A binder for this site on a DUF86 domain-containing protein from Alphaproteobacteria has to cope with mixed chemistry. Aliphatic and aromatic side chains on the target's helices lie among arginines and aspartates, and an adjoining loop adds further acidic groups. Covering the nonpolar parts risks taking water away from the charged ones, which then need new partners. The binder here is a nanobody (VHH), with residues numbered sequentially along each chain and not by an antibody scheme.

Target sequence: MVRRSHRLRLLDMAAQMAAIEAAVAGRDADALRQDWLLRSAVERGVEVISEASRHLDPALTAAHPEVPWRRVADIGNWMRHAYEQVDPALILAVVTDHFPALAHAVSVMLAQTPED

Starting nanobody: QVQLVESGGGLVQAGGSLRLSCAASGRTSDLFNMGWFRQAQGKEREFVATISLFVNRIYYTNSVKGRFTISRDDATNTVYLQMNSLKPEDTAIYYCAANNNPTFKGVPSASNYVYWGQGTQVTVSS

The predicted pose of the binder on its target:
Amino acid sequence: MVRRSHRLRLLDMAAQMAAIEAAVAGRDADALRQDWLLRSAVERGVEVISEASRHLDPALTAAHPEVPWRRVADIGNWMRHAYEQVDPALILAVVTDHFPALAHAVSVMLAQTPED
Amino acid sequence: QVQLVESGGGLVQAGGSLRLSCAASGRTSDLFNMGWFRQAQGKEREFVATISLFVNRIYYTNSVKGRFTISRDDATNTVYLQMNSLKPEDTAIYYCAANNNPTFKGVPSASNYVYWGQGTQVTVSS
């Protein structure tokens, strides 16, 4: 059961990253600033990724030091408690700077946590 | 619990250069931003430059753009401020500051920073 739950977290992260990348493709911060629904969906996706990352096995995350796991885990908490929506430029920077390495790490972890 | 220690201040002629360093120790993985503020005699502390420790974002106050460069060395948990083409109006105590808040709105405010160094004096003579 723990293995199944961990795998579901990884699948959630992979799905959210793919959806966010598709949704923001070709868009800049001003586009997100002007589209409240898109911005809200992307923020929610980052929150889901952040929360799921908090539940990953530390032994697995330690194998991927290129991902700043503490900050990935913390960003969702800040987004949930913001009075206003988070700066879209920050959100796009997270996607650009961290999703490639994070997606790779998640794909490796999925290969290491086979289905039961 | 984070401690910040500045170094590199001093006296320099106008047009000269200085490089400030800020070494962070303790729970540095909690930090999202590090930067520099300065306070001239008789004035309020003002923002100079900040660098994100999470994403590729850097901010400068307008009066230092093109003259100052902020950078970081993650291996040593150190942030640098390279100050070129110094002017007498750059004379101030320079404070290193850090926070655990990833967000900014507008020009960074001192109230958004939790950890502060003791400050290092920079004096630019004409």
């Amino acid at each position: 059961m723990v293995r199944r739950s961990h795998r579901l977290r990884l699948l959630d992260m992979a799905a959210q990253m793919a959806a966010i990348e598709a949704a923001v493709a070709g868009r800049d911060a001003d586009a997100l600033r002007q589209d409240w629904l898109l911005r809200s969906a992307v923020e929610r996706g980052v929150e889901v990724i952040s929360e799921a990352s908090r539940h990953l096995d530390p032994a697995l995350t330690a194998a991927h030091p290129e991902v700043p796991w503490r900050r990935v885990a913390d960003i969702g908490n800040w987004m949930r408690h913001a009075y206003e929506q988070v700066d879209p430029a920050l959100i796009l920077a997270v996607v650009t700077d961290h999703f490639p390495a994070l997606a790779h790490a998640v794909s490796v972890m999925l290969a290491q946590t086979p289905e039961d | 619990q984070v401690q910040l220690v500045e170094s590199g201040g001093g006296l320099v002629q106008a047009g000269g250069s200085l490089r400030l360093s800020c070494a962070a120790s303790g729970r540095t993985s909690d930090l999202f931003n590090m930067g520099w503020f300065r306070q001239a005699q008789g004035k309020e502390r003002e923002f100079v430059a900040t660098i994100s420790l999470f994403v590729n974002r850097i901010y400068y106050t307008n009066s230092v753009k093109g003259r100052f460069t902020i950078s970081r060395d993650d291996a040593t948990n150190t942030v640098y401020l390279q100050m070129n083409s110094l002017k007498p109006e750059d004379t101030a105590i320079y404070y290193c500051a850090a926070n655990n808040n990833p967000t900014f709105k507008g020009v960074p405010s001192a109230s958004n920073y939790v950890y502060w160094g003791q400050g290092t004096q920079v004096t630019v003579s004409s």

All structures and binding outcomes described here are computed predictions, and none has been measured. Each variant is made from the working design, meaning the best design so far, and is compared with it. At the outset, the nanobody's CDR1 lies along target R70, R71 and D74, its CDR2 meets the surface around target V94 and D97, and its CDR3 reaches target W78 and the loop from E84 to D87.

The first variant is T103H, in CDR3, where the threonine rests against target V86. Predicted binding deteriorates sharply versus the working design. The model cannot place this variant on the target with confidence, so the histidine has no contacts to examine. A rigid imidazole ring may be hard to accommodate beside the target loop, and the threonine stays.

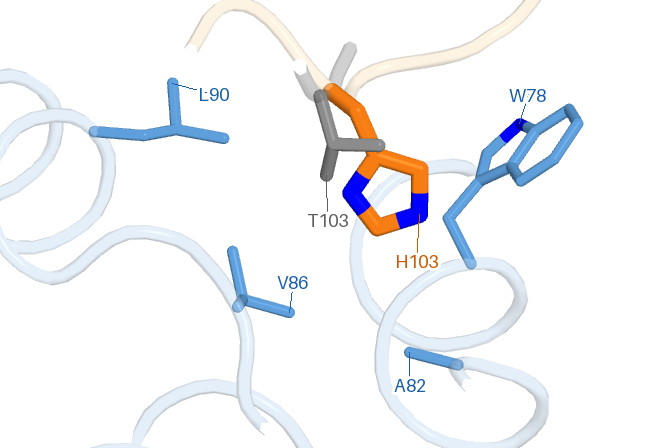
T103H laid onto the earlier design's pose near target W78, V86 and L90, with the old side chain in gray, the new one in orange and target residues in blue, as in all close-ups. Here and below, any dashes link polar atoms that lie close in one sampled model; the text counts only contacts that most of the models share.

F54I alters a CDR2 phenylalanine that nestles among target P68, R71, I75, V94 and H98, while its backbone hydrogen-bonds to H98. Following this substitution, the nanobody is predicted to bind much more weakly. No reliable pose emerges. Isoleucine is also hydrophobic, but it is shorter and branches close to the backbone, so it probably cannot fill the space that the flat ring occupies.

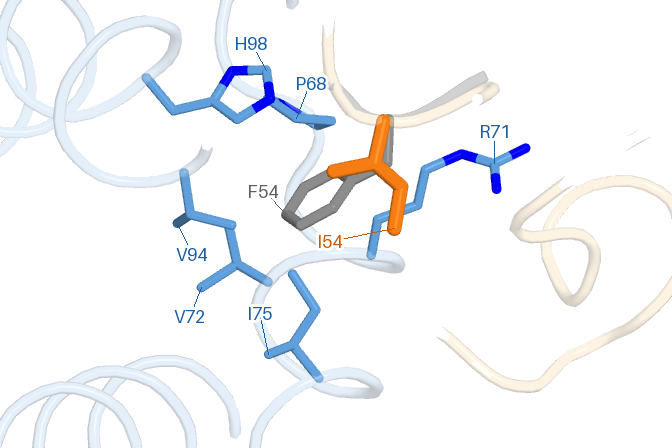
F54I among target P68, R71, V72, I75, V94 and H98.

T28F is in CDR1, at a threonine whose contact with the target is a backbone hydrogen bond to R71. Against the working design, the substitution is predicted to leave binding about the same. F28 keeps that bond and its ring finds no partner, while the nanobody's framework R72 comes near the like charge of target R71. A contact made through the main chain can plausibly survive a large change of side chain. With no gain, the variant is not carried forward.

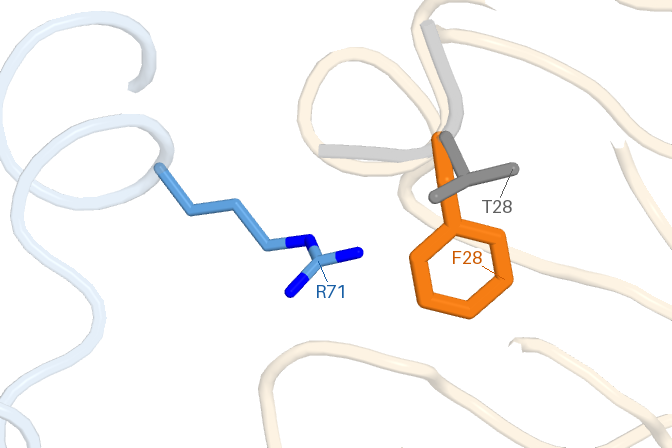
T28F beside target R71.

P102V replaces the CDR3 proline that lies against target I75 and W78. Modelled binding falls far below that of the working design. The valine still touches I75 and reaches L90, but it loses W78. Proline rings stack well on aromatic faces and also restrict the backbone, so the substitution may cost both a good fit to the tryptophan and some of the loop's shape.

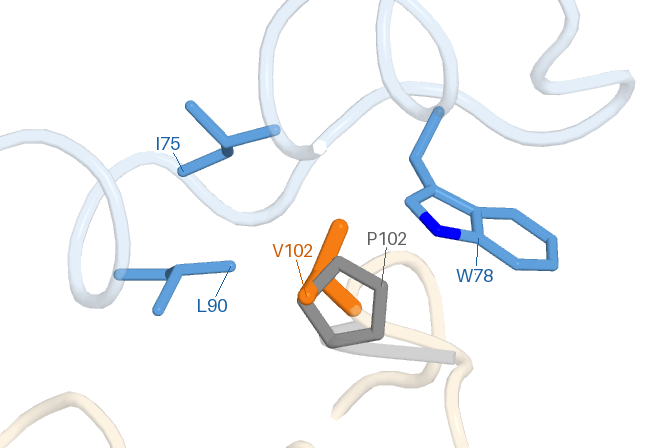
P102V with target I75, W78 and L90.

V55M lengthens a CDR2 side chain that sits on the nonpolar patch formed by target L90, A93 and V94. With this substitution, the nanobody is expected to bind far more weakly. Its position on the target becomes uncertain. The likely reason is size: a compact valine already reaches the patch, and methionine may have nowhere to put its extra length.

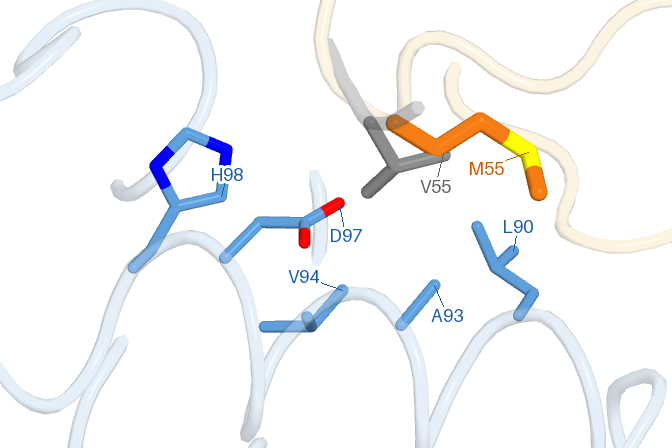
V55M laid onto the earlier design's pose, near target L90, A93, V94, D97 and H98.

R57N changes the CDR2 arginine that forms a salt bridge with target D87. Compared with the working design, it is predicted to make a poorer binder. The asparagine holds no persistent contact with the target. Being short and neutral, it appears to give up the ion pair and supply nothing in exchange, so the arginine remains.

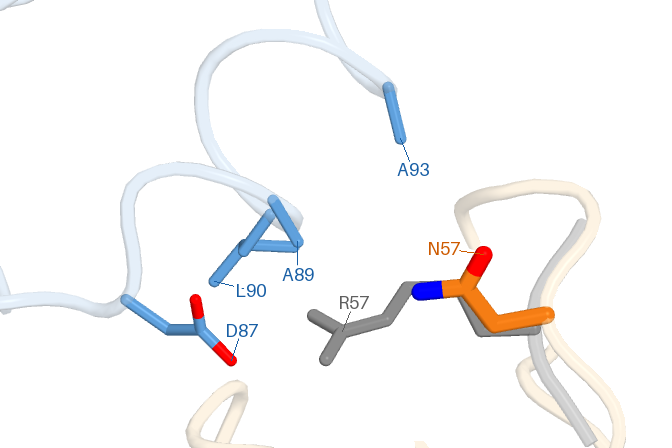
R57N near target D87, A89, L90 and A93.

F54D puts a carboxylate in place of the ring that contacts target P68, R71, I75, V94 and H98. Predicted binding drops steeply from that of the working design, and the model settles on no dependable arrangement of the complex. Although target R71 is nearby as a possible charge partner, much of this pocket is nonpolar. Aspartate would leave it underfilled and would be costly to strip of water.

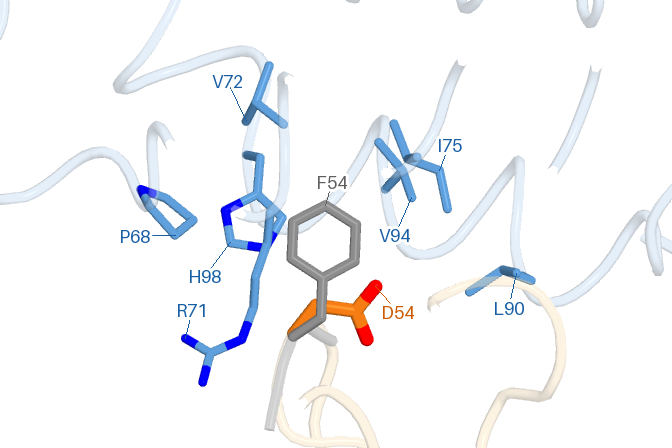
F54D laid onto the earlier design's pose, among target P68, R71, I75, V94 and H98.

N56D affects a CDR2 asparagine that lies against target D97 and hydrogen-bonds to it through both backbone and side chain. Following the substitution, computed binding is much weaker. The backbone bond survives, but the side-chain bond is gone and D56 places its negative charge close to that of D97. In CDR1, T28 also loses its bond to target R71. Swapping a hydrogen-bond donor for a repelling charge is a plausible cause in this design, and N56 stays.

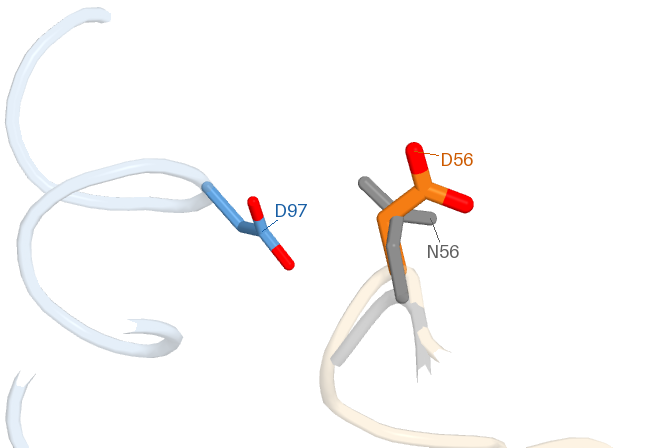
N56D beside target D97.

R57M exchanges the arginine paired with target D87 for an uncharged chain of nearly the same reach. Against the working design, it is predicted to give a better binder. The salt bridge disappears, and the methionine settles onto target L90 and A93, extending the patch that V55 covers. An exposed ion pair competes with water and can be worth less than buried nonpolar surface. That would explain why methionine gains where asparagine, which made no replacement contact, lost. R57M joins the working design.

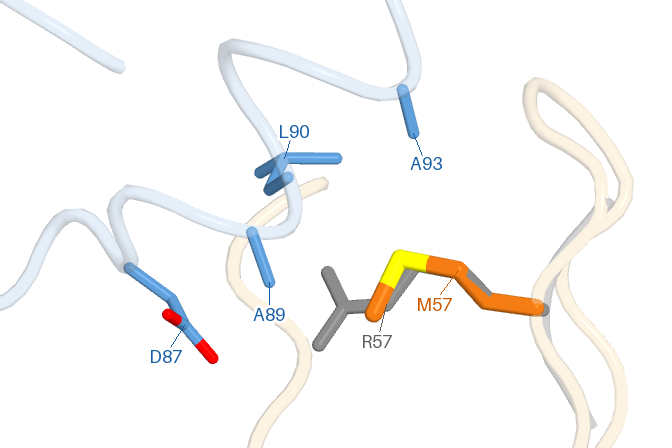
R57M with target D87, A89, L90 and A93.

T103N is made in this updated design, where the CDR3 threonine only grazes target Q85 and L90. Predicted binding improves over the working design. The asparagine leans on target W78 and hydrogen-bonds to E84 and to the backbone of Q85 and D87. An amide can both donate and accept hydrogen bonds, which seems well matched to a loop with exposed main-chain groups. The working design now carries R57M/T103N.

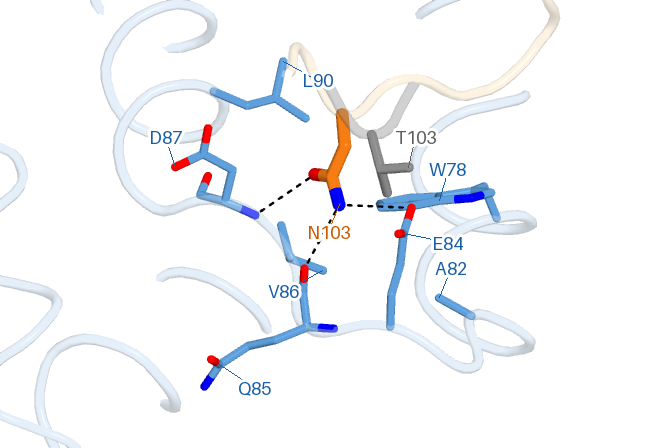
T103N with target W78, E84, Q85, V86 and D87.

L31F enlarges a CDR1 residue that engages target R71 through a backbone hydrogen bond. After the substitution, the nanobody is predicted to bind about as strongly as before. F31 makes the same bond and adds no contact, which suggests that the side chain lies clear of the target. The leucine is retained.

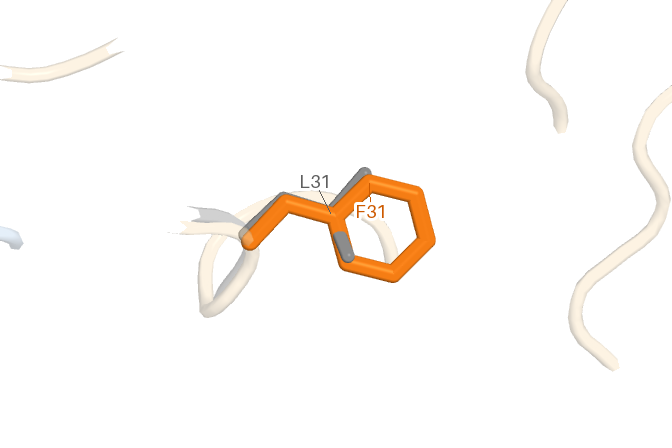
L31F, with no target residue near enough to be drawn.

F32I changes the neighboring CDR1 residue, whose ring lies against target R71 and D74. Relative to the working design, it is expected to leave a far poorer binder. The model offers no trustworthy pose. An aromatic ring gives an arginine a broad, flat surface to lie on, and the branched isoleucine probably cannot reproduce that fit.

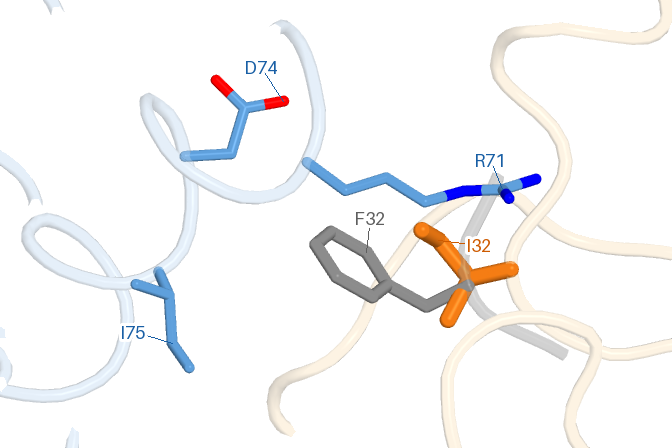
F32I near target R71, D74 and I75.

N103Q adds a methylene to the CDR3 amide that touches target W78 and hydrogen-bonds to E84 and the backbone of Q85 and D87. Predicted binding holds steady versus the working design. Glutamine keeps the bonds to the target backbone and contacts W78, E84, V86 and D87, though it no longer hydrogen-bonds to E84. Elsewhere, the nanobody's N101 gains a hydrogen bond to target W78, and M57 slips off target A93. Either amide seems able to serve the loop, and N103 stays.

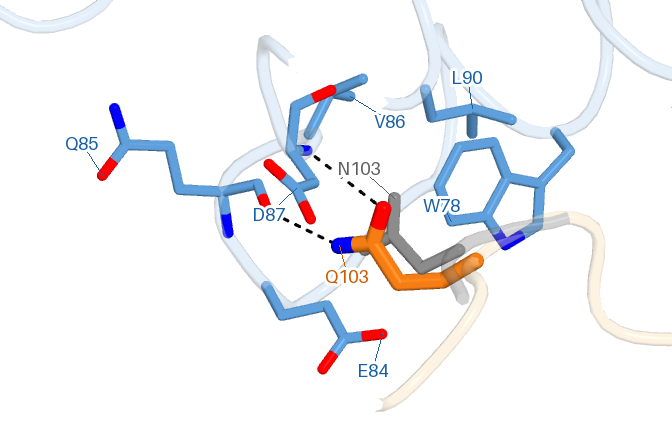
N103Q with target W78, E84, Q85, V86 and D87.

N56D is now made in the R57M/T103N background, again replacing the asparagine that touches and hydrogen-bonds to target D97. Following the substitution, the nanobody is computed to bind about as well as the working design. D56 keeps only the backbone bond, no close approach of like charges appears, and N101 gains a hydrogen bond to target W78. The large penalty seen earlier therefore depends on context. Firmer anchoring elsewhere may let the aspartate avoid D97, though the contacts do not establish this. The substitution is not adopted.

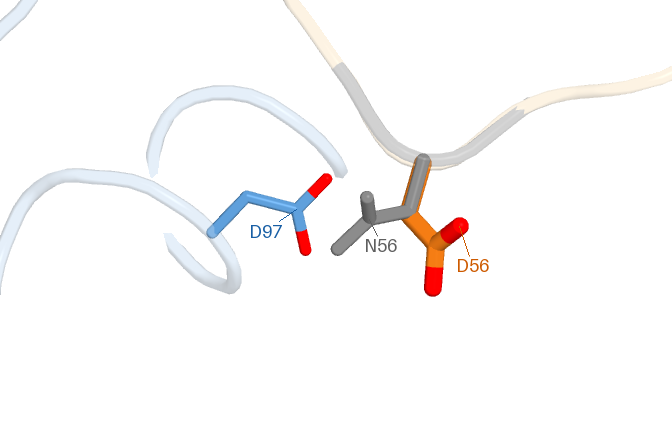
N56D in the R57M/T103N background, beside target D97.

L31P introduces proline at a CDR1 position whose backbone hydrogen-bonds to target R71. Against the working design, it is predicted to leave a much poorer binder, and no pose can be assigned with confidence. Since phenylalanine is tolerated here, the trouble probably lies in the main chain. Proline removes the backbone NH and limits the available torsion angles, either of which could distort the loop.

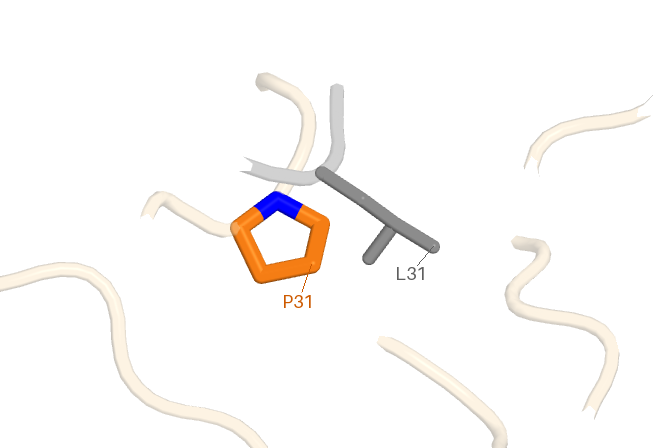
L31P, with no target residue within drawing range.

T28P places proline at another CDR1 position with a backbone hydrogen bond to target R71. Modelled binding improves over the working design. P28 keeps the bond, M57 shifts from target A93 to A89, and F54 loses touch with target V72 and I75. These contacts do not explain the gain. Proline may stiffen CDR1 in a shape that already suits the target, something the neutral T28F would not do. The working design becomes T28P/R57M/T103N.

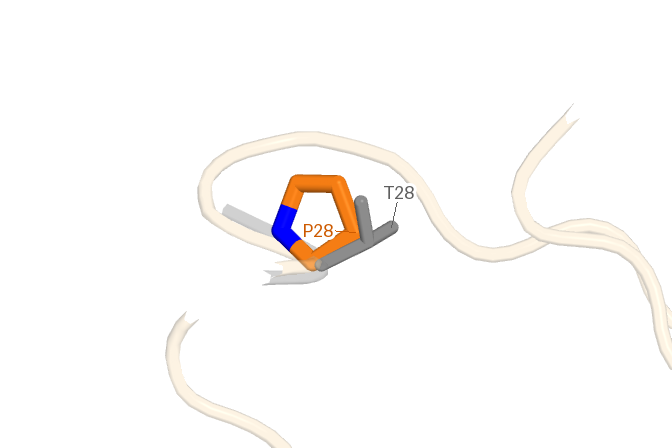
T28P, with no target residue close enough to appear.

F54Y adds a hydroxyl to the CDR2 ring, which now contacts target P68, R71, V94 and H98. With this substitution, the nanobody is predicted to bind much more weakly. The backbone bond to H98 persists, but the tyrosine lies against R71, D74, I75 and W78, away from P68 and V94. The interface rearranges around it: F32 reaches target W78, and the nanobody's L53 backbone and its own D74 engage target R71. Meanwhile P28 loses its bond to target R71, S29 leaves target R70, and the salt bridge from D30 to R70 breaks. The pocket seems to have no place for the hydroxyl, and moving the ring apparently dislodges part of CDR1.

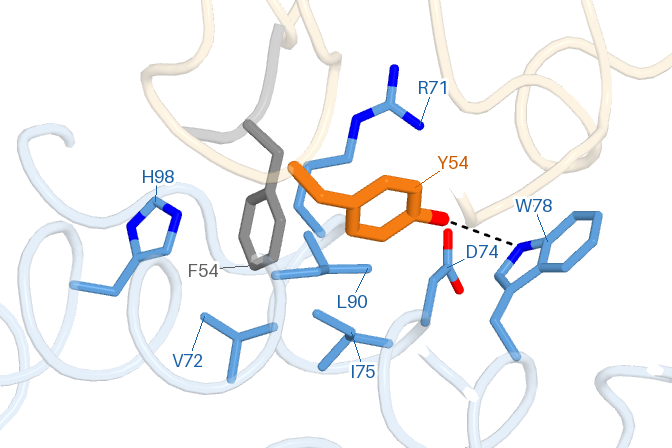
F54Y among target R71, D74, I75, W78 and H98.

N103M removes the CDR3 amide that hydrogen-bonds to target E84 and the backbone of Q85 and D87, and that touches V86 and D87. Compared with the working design, it is expected to make a poorer binder. Methionine rests on target W78 and V86 but forms none of those bonds. Target E84 also loses its hydrogen bond with N101 and its salt bridge with K105, although F54 regains target V72 and I75. Nonpolar contact evidently fails to make up for the polar network at this loop, and N103 is kept.

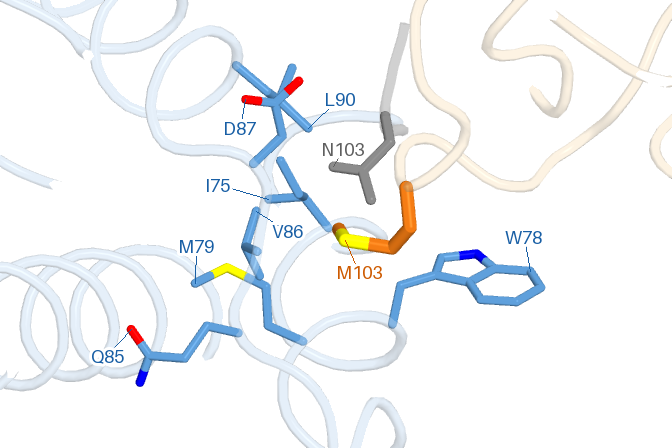
N103M with target W78, Q85, V86, D87 and L90.

The best design overall is T28P/R57M/T103N. It has a confidently modelled interface and is predicted to bind far better than the starting nanobody.

Final sequence: QVQLVESGGGLVQAGGSLRLSCAASGRPSDLFNMGWFRQAQGKEREFVATISLFVNMIYYTNSVKGRFTISRDDATNTVYLQMNSLKPEDTAIYYCAANNNPNFKGVPSASNYVYWGQGTQVTVSS

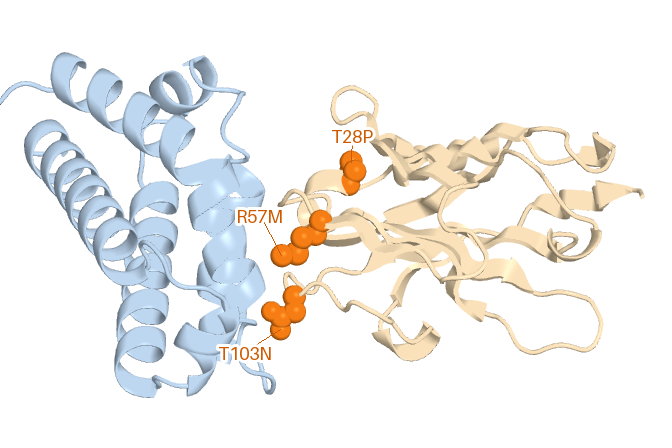
The whole final complex, with the target in pale blue, the nanobody in pale orange and the side chains at positions 28, 57 and 103 as orange spheres.

For this target, the predictions favor a closely fitted nonpolar core. The nanobody needs phenylalanine at 54 in the pocket by target P68, V94 and H98, phenylalanine at 32 against target R71 and D74, a compact valine at 55 on target L90, A93 and V94, and proline at 102 against target I75 and W78. Even modest changes at these positions, such as tyrosine at 54 or isoleucine at 32, bring large predicted losses.

Around that core, the predictions favor a long nonpolar side chain at 57, reaching the target surface from A89 to A93, over either arginine or a short polar residue. Position 103 does best with an amide, asparagine or glutamine, that can bond to the backbone of the target loop. Methionine does worse there, as does histidine in the starting background. Asparagine is the safer choice at 56, since an acid facing target D97 is at best neutral. In CDR1, positions 28 and 31 bond to target R71 through the backbone and gain nothing from an aromatic ring, and the predictions favor proline at 28 but weigh heavily against it at 31.